# Reading an antibody interface, swap by swap

The target is a response regulatory domain-containing protein from Oxalobacteraceae: MAESTQILLVEPEPMLRRTVAMTARSLGLSQVHEAASIEAARRMLRARAFHGAVIAVDCVGRGGERRYDLSLVDELRAGGAANGTIPIAIMAEQATAELLHELRDRRISRVILKPFRAKVLLETIEQFGAAGKPRPGLPQRPA

The starting binder is an antibody Fv with heavy (HC) and light (LC) chains: VH: QVQLVQSGAEVKKPGASVKVSCKAFGYNFLRAAIHWVRQAPGQGLEWVGWIFGYSGTTNYAQKFQGRVTMTRDTSISTAYMELSRLRSDDTAVYYCARTDPSTGVMAIWGQGTMVTVSS VL: DIQMTQSPSSVSASVGDRVTIACRASESISSNLNWYQQRPGKAPQLLIYAASTLQSGVPSRFSGSGSGTDFTLTINSLQPEDFATYYCQQNYTETRTFGGGTKLEIK

Here is the predicted structure of the unmutated complex.
């Protein structure tokens, strides 16, 4: 079987997660792996390589106050795992100047605003596949 | 200026525990992992594990599973490595190193902490 | 765990020489290979990351190449300060593995 583009989706909100996953799958060329939490995402990252990740950063807009969690992005990059160099798109409710400044050093490929536009998401997923160097399966072992 | 400052040398008996500290200056402690790497006298570098500042998530080398515990105190930007059930072959210089958030690579190193285990 | 094998374990060279140091991984690590320099009595210092990218402040006489399982550190026109021990290190997995080191000595 031809290997499809492997996408990690991290979105705690279940209806949005399903909607994003259904939209991403509509190309028929991607396999979407859904995580409802950072802990579930860690488990999945240990189990296999991905071509890209879409990570909700859970921004709570309050008059310009920063309410987002970039810890999984930083952990991914700092950990140096096989997935540490994959393209990352983040999802956020707002793209404040503060958020965009924080993303500058984190090698983020795209910011997808909620509610997301299907075209933007699909273009992002397509870019993950186009960048797709073959990645060997990463054997993972529990501690 | 980014800097890591480690606690001082320790002398321990076999079977004891040691806890080494690594205090970070000049960067956002929450955005980086702290690695621990040791080097026995005359020997090469050996990776012990890492801890991520924000979450406290750890990853340990298999050799140290069950004997090492890494923690951090975010209020004072300090990471700790505790090694238990010490043996003479745990005698080494223990380094902490911080990853660059943009690359994930150990770019900044502490000065090292000598831990001597002898009866 | 991915094993990292360095060769040679030591090399003698003169100022001005070109030296290459090899590192081999037991399985493919793509380009997730870093090089460190350690001078006697000092902490290691990062030279190269992602197989070929020089760390800021590292002289251009250092270069790295390779991907997959075979990697090379090259030092062109050795300087007196380059006599040190060099380590490769993989960060392909969440764990890390260092090579055994290569000691570069003055001839």
């Amino acid at each position: 079987m031809a290997e499809s583009t492997q996408i990690l989706l991290v979105e705690p909100e279940p209806m949005l997660r399903r909607t994003v996953a259904m939209t991403a799958r509509s190309l028929g060329l991607s396999q979407v792996h859904e995580a409802a939490s950072i802990e579930a995402a860690r488990r999945m990252l240990r189990a296999r390589a991905f071509h890209g990740a879409v990570i909700a950063v859970d921004c709570v807009g309050r008059g310009g106050e920063r309410r987002y969690d970039l810890s999984l992005v930083d952990e991914l990059r700092a950990g140096g795992a096989a997935n540490g160099t994959i393209p990352i798109a983040i999802m956020a409710e707002q793209a404040t100047a503060e958020l965009l400044h924080e993303l500058r050093d984190r090698r983020i490929s795209r910011v997808i605003l909620k509610p997301f536009r299907a075209k933007v998401l699909l273009e992002t997923i397509e870019q993950f596949g186009a960048a797709g160097k073959p990645r060997p399966g990463l054997p993972q072992r529990p501690a | 200026q980014v800097q890591l400052v480690q606690s001082g040398a320790e002398v321990k008996k076999p079977g004891a525990s040691v806890k080494v500290s690594c205090k970070a200056f000049g960067y956002n402690f929450l955005r980086a992992a702290i690695h621990w790497v040791r080097q026995a006298p005359g020997q090469g570098l050996e990776w012990v594990g890492w801890i991520f500042g924000y979450s406290g998530t750890t990853n340990y080398a298999q050799k140290f599973q069950g004997r090492v515990t890494m923690t951090r105190d975010t209020s004072i930007s300090t990471a700790y490595m505790e090694l238990s059930r010490l043996r003479s072959d745990d005698t080494a210089v223990y380094y902490c190193a911080r990853t660059d958030p943009s690359t994930g690579v150990m770019a900044i190193w502490g000065q090292g902490t000598m831990v001597t285990v002898s009866s | 765990d991915i094993q990292m094998t360095q060769s040679p374990s030591s090399v003698s060279a003169s100022v001005g020489d070109r030296v290459t140091i090899a590192c081999r991984a037991s399985e493919s690590i793509s380009s997730n290979l870093n090089w460190y320099q350690q001078r006697p009595g000092k902490a290691p210092q990062l030279l190269i990351y992602a197989a070929s990218t020089l760390q800021s402040g590292v002289p251009s006489r250092f270069s790295g190449s390779g991907s997959g399982t075979d990697f090379t550190l090259t030092i062109n026109s050795l300087q007196p300060e380059d006599f040190a021990t060099y380590y490769c290190q993989q960060n392909y997995t969440e764990t890390r593995t260092f090579g055994g080191g290569t000691k570069l000595e003055i001839k």

Numbering is sequential along each chain, and residues without an HC or LC label belong to the target. All structures and outcomes come from comparing computational predictions, and none is measured.

The site centres on a largely helical stretch from Ser71 to Ala82. It includes acidic Asp74 and Glu75 and a run of small residues, Ala78 to Ala82, whose backbone is easy to reach. Arg42, Arg46, Arg106 and Arg107 flank it.

Each variant is compared with the reference, the best design so far, beginning with the starting binder.

## 1. LC Thr93Gly

In the LC Thr93Gly variant, predicted binding is far weaker than in the reference. The CDR-L3 threonine only grazes Gly79, Gly80 and Ala81, and the variant has no reliable pose. Such light contacts hardly explain the loss, but glycine may make the loop too flexible.

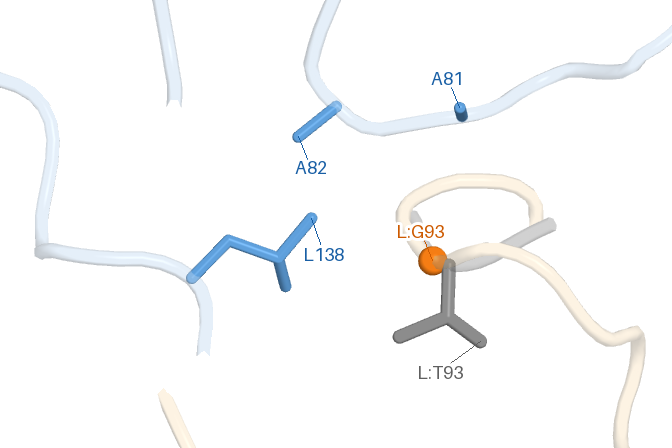
LC Thr93Gly is overlaid on the reference pose, with the old residue gray, the new one orange, and target Ala81, Ala82 and Leu138 blue. The close-ups each come from a single predicted structure, whose polar contacts are dashed; the text follows the consensus of the predictions, so the two can differ.

## 2. HC Ala33Lys

The HC Ala33Lys variant is predicted to engage the target far less strongly than the reference does. This CDR-H1 alanine lightly touches Ala78, whereas the variant cannot be placed confidently. A long, charged side chain may not fit here.

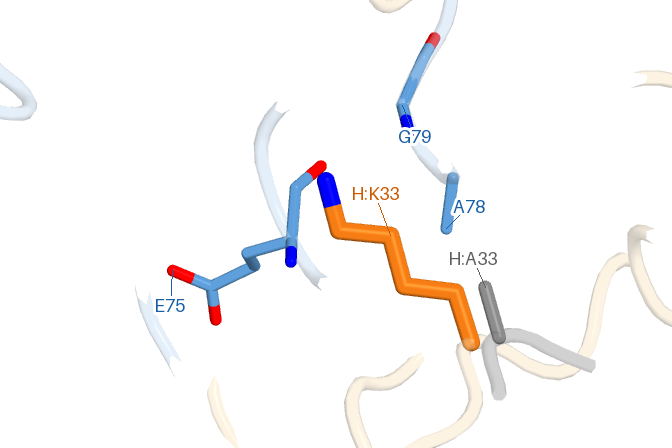
HC Ala33Lys is overlaid on the reference pose beside target Glu75, Ala78 and Gly79.

## 3. HC Arg31Asn

For HC Arg31Asn, computed affinity declines sharply. The CDR-H1 arginine rests against Arg106 despite their like charges, and with asparagine the pose becomes uncertain. Arginine's reach and its attraction to nearby Asp74 and Asp105 may outweigh the repulsion.

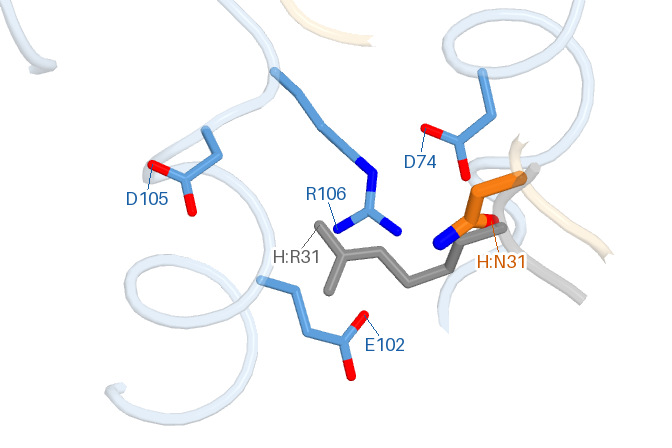
HC Arg31Asn appears with target Asp74, Asp105 and Arg106.

## 4. LC Glu27Trp

Relative to the reference, LC Glu27Trp is expected to bind about the same. The CDR-L1 glutamate has no stable contact, and tryptophan merely brushes Gly137 and Pro139. Bulk at the rim apparently buries too little surface to matter, and the swap is not kept.

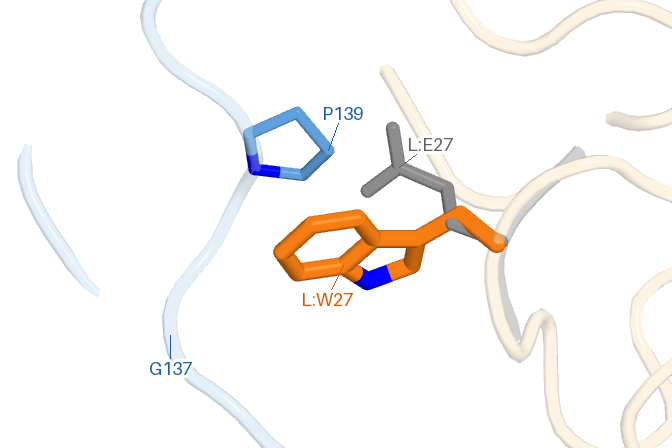
LC Glu27Trp appears with target Gly137 and Pro139.

## 5. HC Thr57Asp

HC Thr57Asp weakens predicted binding. The CDR-H2 threonine lies against Arg42 and hydrogen-bonds to both Arg42 and Glu75, while aspartate yields no dependable pose. A hydroxyl can serve both partners, but a carboxylate that attracts the arginine may repel the glutamate.

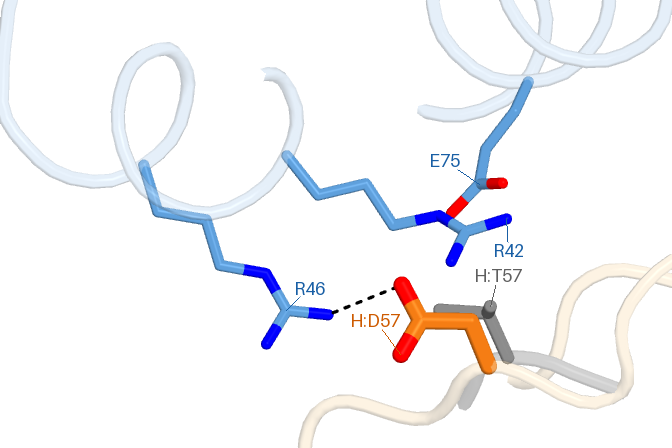
HC Thr57Asp appears with target Arg42, Arg46 and Glu75.

## 6. LC Asn91Phe, LC Thr93Phe and LC Glu94Gly

For these three CDR-L3 swaps, the prediction is a large loss of affinity. In the reference, LC Asn91 meets Gly80, LC Thr93 skims Gly79 to Ala81, and LC Glu94 forms a salt bridge with Arg46. The variant's placement is unresolved. Crowding by two rings and removal of the bridging acid are plausible causes that cannot be separated.

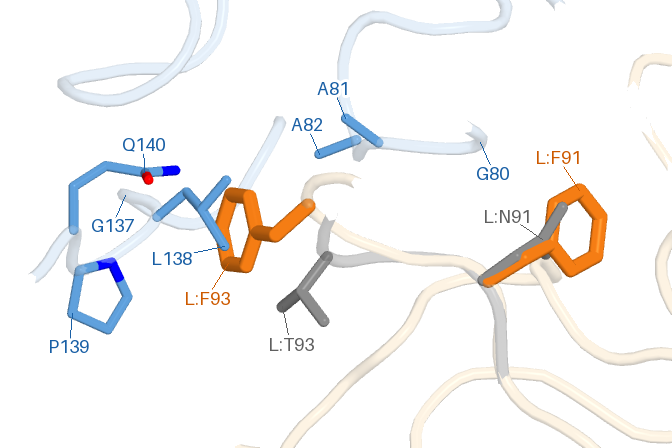
LC Asn91Phe and LC Thr93Phe are overlaid on the reference pose near target Gly80 to Ala82 and Gly137 to Gln140.

## 7. LC Arg96Gln

In the LC Arg96Gln variant, modelled binding is about as strong as in the reference. The CDR-L3 arginine hydrogen-bonds to the Gly79 backbone, and glutamine bonds to that of Gly80 instead. Elsewhere, HC Arg31 gains a salt bridge with Asp105. One polar side chain seems able to replace the other, and the reference stands.

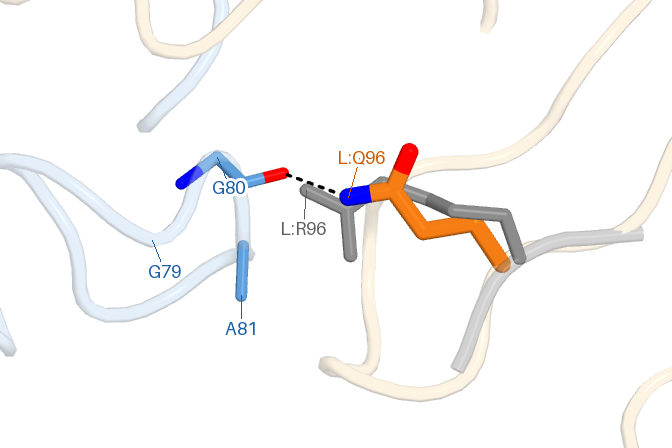
LC Arg96Gln appears near target Gly79, Gly80 and Ala81, with the old binder overlaid on the new pose.

## 8. LC Glu94Tyr

The LC Glu94Tyr variant is predicted to engage the target more strongly than the reference does. Tyrosine gives up glutamate's salt bridge with Arg46, but still lies against that residue and also reaches Gly79. A broad ring covering arginine and exposed backbone may be worth more than a charge pair competing with water. This variant becomes the reference.

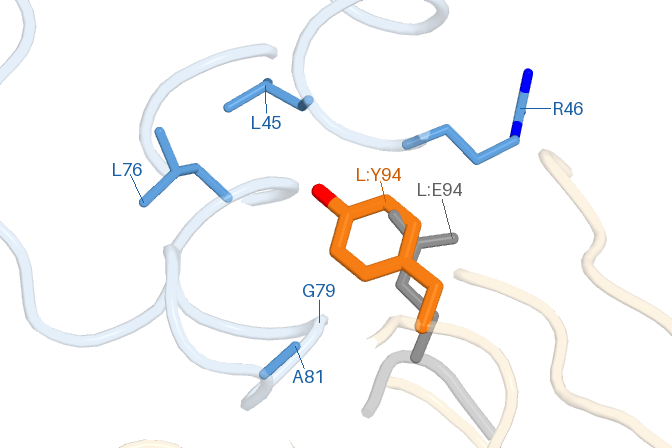
LC Glu94Tyr appears with target Leu45, Arg46 and Gly79.

## 9. HC Ala32Ser, LC Asn32Lys and LC Thr93Ser

For this triple variant, computed affinity improves. In CDR-L1, LC Asn32 only grazes Ala81, whereas the longer lysine hydrogen-bonds to Thr85. HC Ser32 and LC Ser93 lightly touch Ala78 and Ala81, respectively, where their predecessors in the reference make no stable contact.

The pose also shifts. HC Asn59 now meets Arg46, LC Tyr94 meets Gly80 and LC Arg96 meets Ala81, while HC Thr57 loses its bond to Glu75. No single swap can take the credit, and all three enter the new reference.

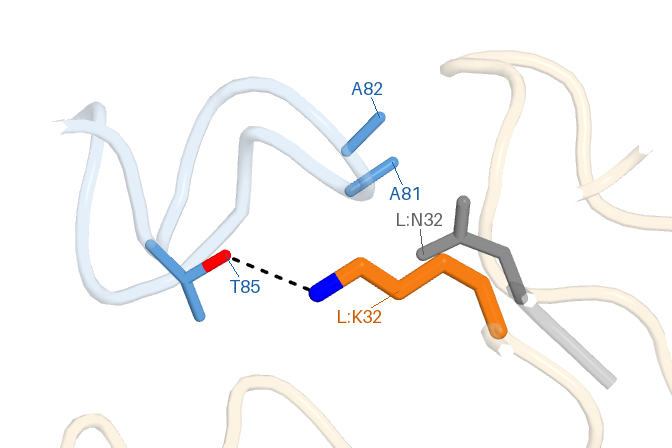
LC Asn32Lys appears with target Ala81, Ala82 and Thr85.

## 10. HC Trp50Thr, LC Asn91Met and LC Tyr94Ile

Relative to the reference, this combination is expected to bind far worse. HC Trp50 in CDR-H2 covers Gly79, but threonine makes no lasting contact. LC Met91 rests on Gly80 without asparagine's backbone bond to Ala82. LC Ile94 keeps Arg46 but loses tyrosine's contacts with Leu45 and Gly80.

Other contacts rearrange, with HC Ser55 gaining a bond to Glu75 and HC Thr57 losing its bond to Arg42. Removing two aromatic faces probably spoils the fit, though the effects are entangled.

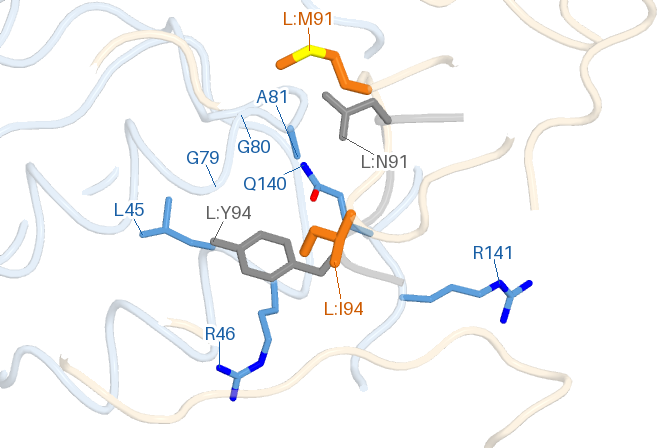
LC Tyr94Ile and LC Asn91Met appear with target Leu45, Arg46 and Gly79 to Ala81.

## 11. HC Thr57Gln

HC Thr57Gln greatly weakens predicted binding. Threonine hydrogen-bonds to Arg42 and nestles against it and Glu75, while glutamine leaves the pose in doubt. Since a neutral replacement also loses ground, charge cannot be the whole story here. Threonine's short, branched shape probably matters.

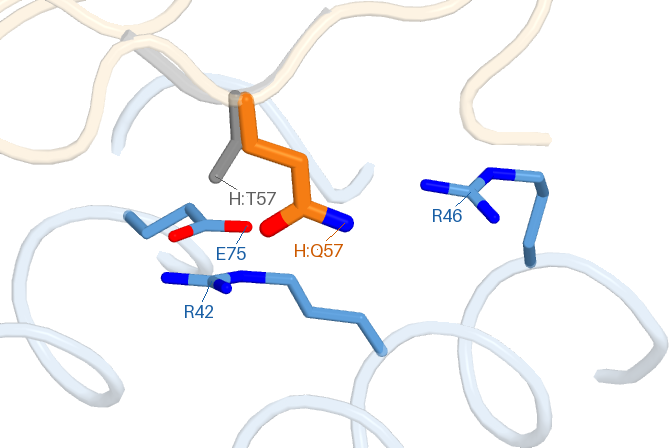
HC Thr57Gln is overlaid on the reference pose beside target Arg42, Arg46 and Glu75.

## 12. HC Trp50Leu, LC Tyr92Arg and LC Arg96His

For these swaps together, the predicted outcome is a large loss of affinity. In the reference, HC Trp50 covers Gly79, LC Tyr92 holds Ala82 by packing and a backbone bond, and LC Arg96 bonds to the Gly79 backbone and touches Ala81. No trustworthy pose emerges for the variant. The fit over these small residues may be disrupted, but blame cannot be assigned to one swap.

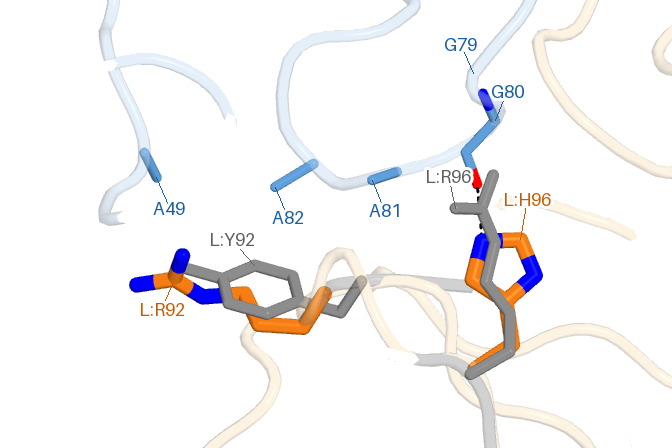
LC Tyr92Arg and LC Arg96His appear with target Ala49 and Gly79 to Ala82.

## 13. HC Trp50Ser

In the HC Trp50Ser variant, modelled binding is far weaker than in the reference. Serine loses tryptophan's contact with Gly79. Packing of HC Ala33 against Ala78 and HC Asn59 against Arg46 also goes, as does the bond from HC Thr57 to Arg42.

New hydrogen bonds from HC Ser55, LC Lys32 and LC Asn91 do not compensate. Because glycine has no side chain, the binder probably has to supply the bulk here.

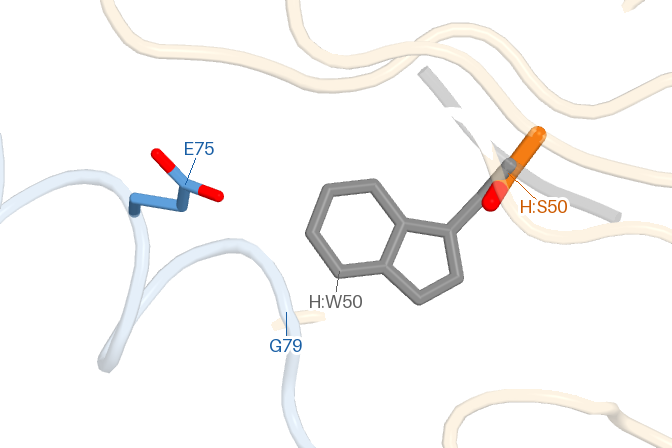
HC Trp50Ser appears with target Glu75 and Gly79.

## 14. LC Tyr92Lys

The LC Tyr92Lys variant is predicted to engage the target far less strongly than the reference does. Tyrosine lies against Ala82, and their backbones hydrogen-bond, but the lysine variant has no convincing placement. Lysine offers the same backbone groups, so the ring probably supplies packing or holds the loop in position.

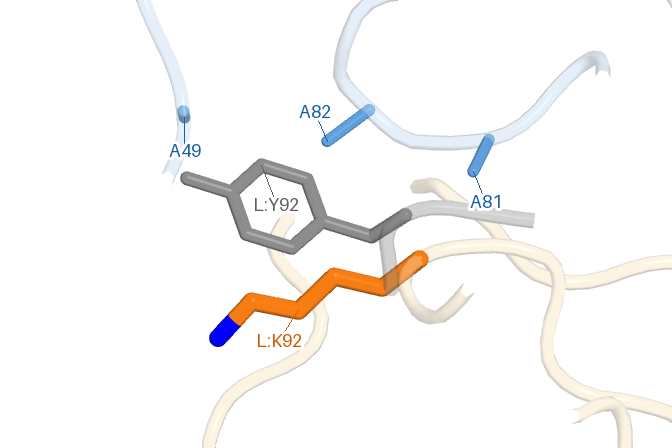
LC Tyr92Lys appears with target Ala49, Ala81 and Ala82.

## 15. HC Asp100Ser

For HC Asp100Ser, computed affinity improves. The CDR-H3 aspartate has no stable contact, and serine only brushes Arg77 and Ala78. HC Ser55 gains a hydrogen bond to Glu75, while HC Ala33 and HC Phe52 lose their packing against Ala78.

These contacts do not clearly explain the gain. A small neutral residue may be easier to shield from water than a carboxylate. This variant becomes the reference.

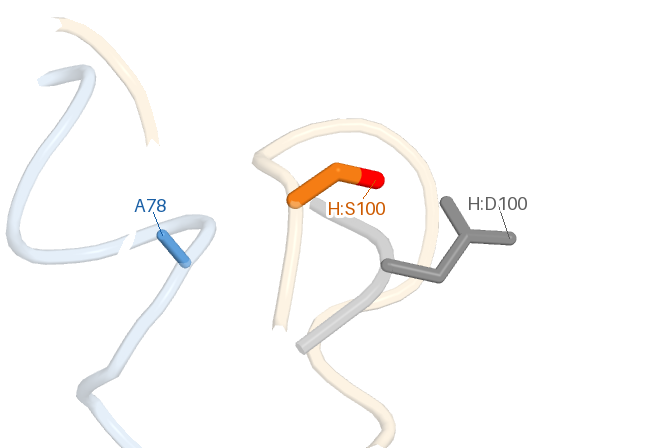
HC Asp100Ser appears with target Ala78.

## 16. HC Thr57Asp, HC Thr99Met and HC Gly104Met

Relative to the reference, this trio is expected to bind far worse. HC Asp57 replaces threonine's hydrogen bond to Arg42 with salt bridges to Arg42 and Arg46, but sits close to like-charged Glu75. In CDR-H3, HC Met99 trades a hydrogen bond to the Ala78 backbone for packing, and HC Met104 presses on Arg77, which glycine only grazes.

Backbone bonds from HC Pro101 to Arg107 and LC Asn91 to Ala82 disappear, suggesting that the added bulk displaces the loops. Whatever each swap contributes, new salt bridges do not guarantee a better design.

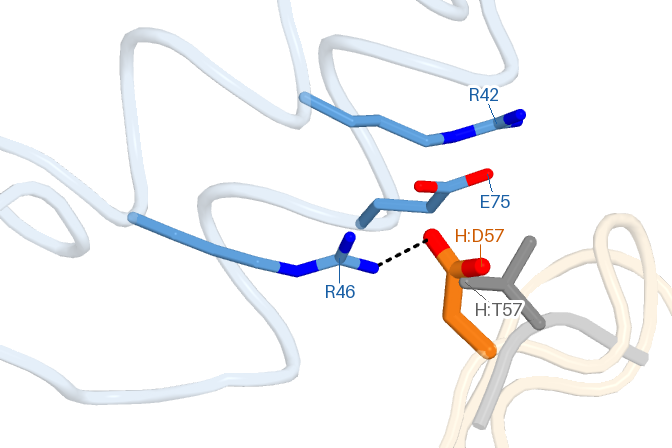
HC Thr57Asp appears with target Arg42, Arg46 and Glu75.

## 17. LC Ser93Glu

LC Ser93Glu leaves predicted binding essentially unchanged. Both residues just skim Ala81, and HC Trp50 gains a hydrogen bond to the Gly79 backbone. Tolerance of a longer, charged side chain fits the idea that glycine's problem here is flexibility. The swap is not kept.

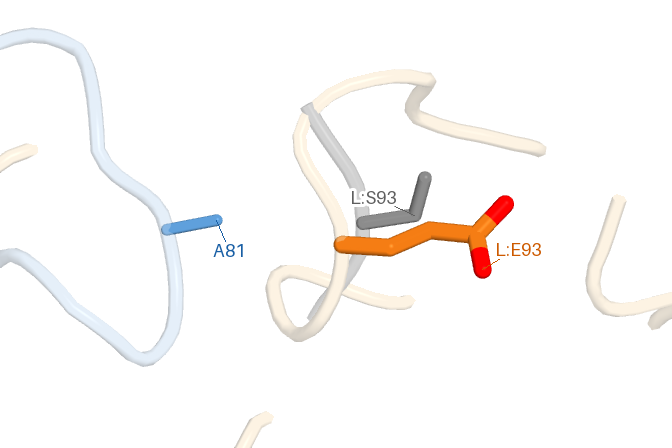
LC Ser93Glu appears with target Ala81.

## What the target wants from a binder

The best design is variant 15, which carries HC Ala32Ser, HC Asp100Ser, LC Asn32Lys, LC Thr93Ser and LC Glu94Tyr. It is predicted to bind far better than the start, with a confidently modelled interface.

Its sequence is: VH: QVQLVQSGAEVKKPGASVKVSCKAFGYNFLRSAIHWVRQAPGQGLEWVGWIFGYSGTTNYAQKFQGRVTMTRDTSISTAYMELSRLRSDDTAVYYCARTSPSTGVMAIWGQGTMVTVSS VL: DIQMTQSPSSVSASVGDRVTIACRASESISSKLNWYQQRPGKAPQLLIYAASTLQSGVPSRFSGSGSGTDFTLTINSLQPEDFATYYCQQNYSYTRTFGGGTKLEIK

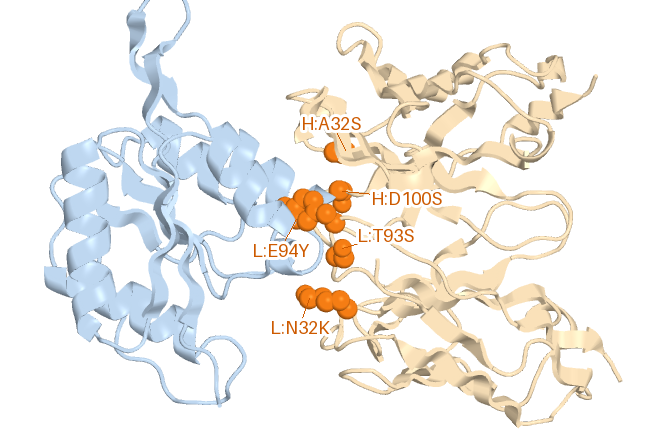
The final complex shows the target in pale blue and the binder in pale orange, with side chains that differ from the start as orange spheres.

The predictions favor aromatic faces over the target's small residues: HC Trp50 on Gly79, LC Tyr92 on Ala82, and LC Tyr94 across Gly80, Leu45 and Arg46. Hydrogen bonds to the accessible backbone complete this core, coming from HC Thr99, the backbones of LC Asn91 and LC Tyr92, and LC Arg96, where glutamine also serves.

On the flanks, they favor a compact hydroxyl side chain at HC Thr57, which joins HC Ser55 in bonding to Arg42. They also favor a long positive one at HC Arg31, which forms salt bridges with Asp74 and Asp105 in the final model. Serine is preferred to aspartate at HC position 100. LC Lys32 reaches Thr85, although its benefit is never isolated.

The predictions argue against shrinking HC Trp50, putting lysine in place of HC Ala33 or LC Tyr92, placing glycine at LC position 93, and exchanging HC Thr57 for an acidic or longer side chain.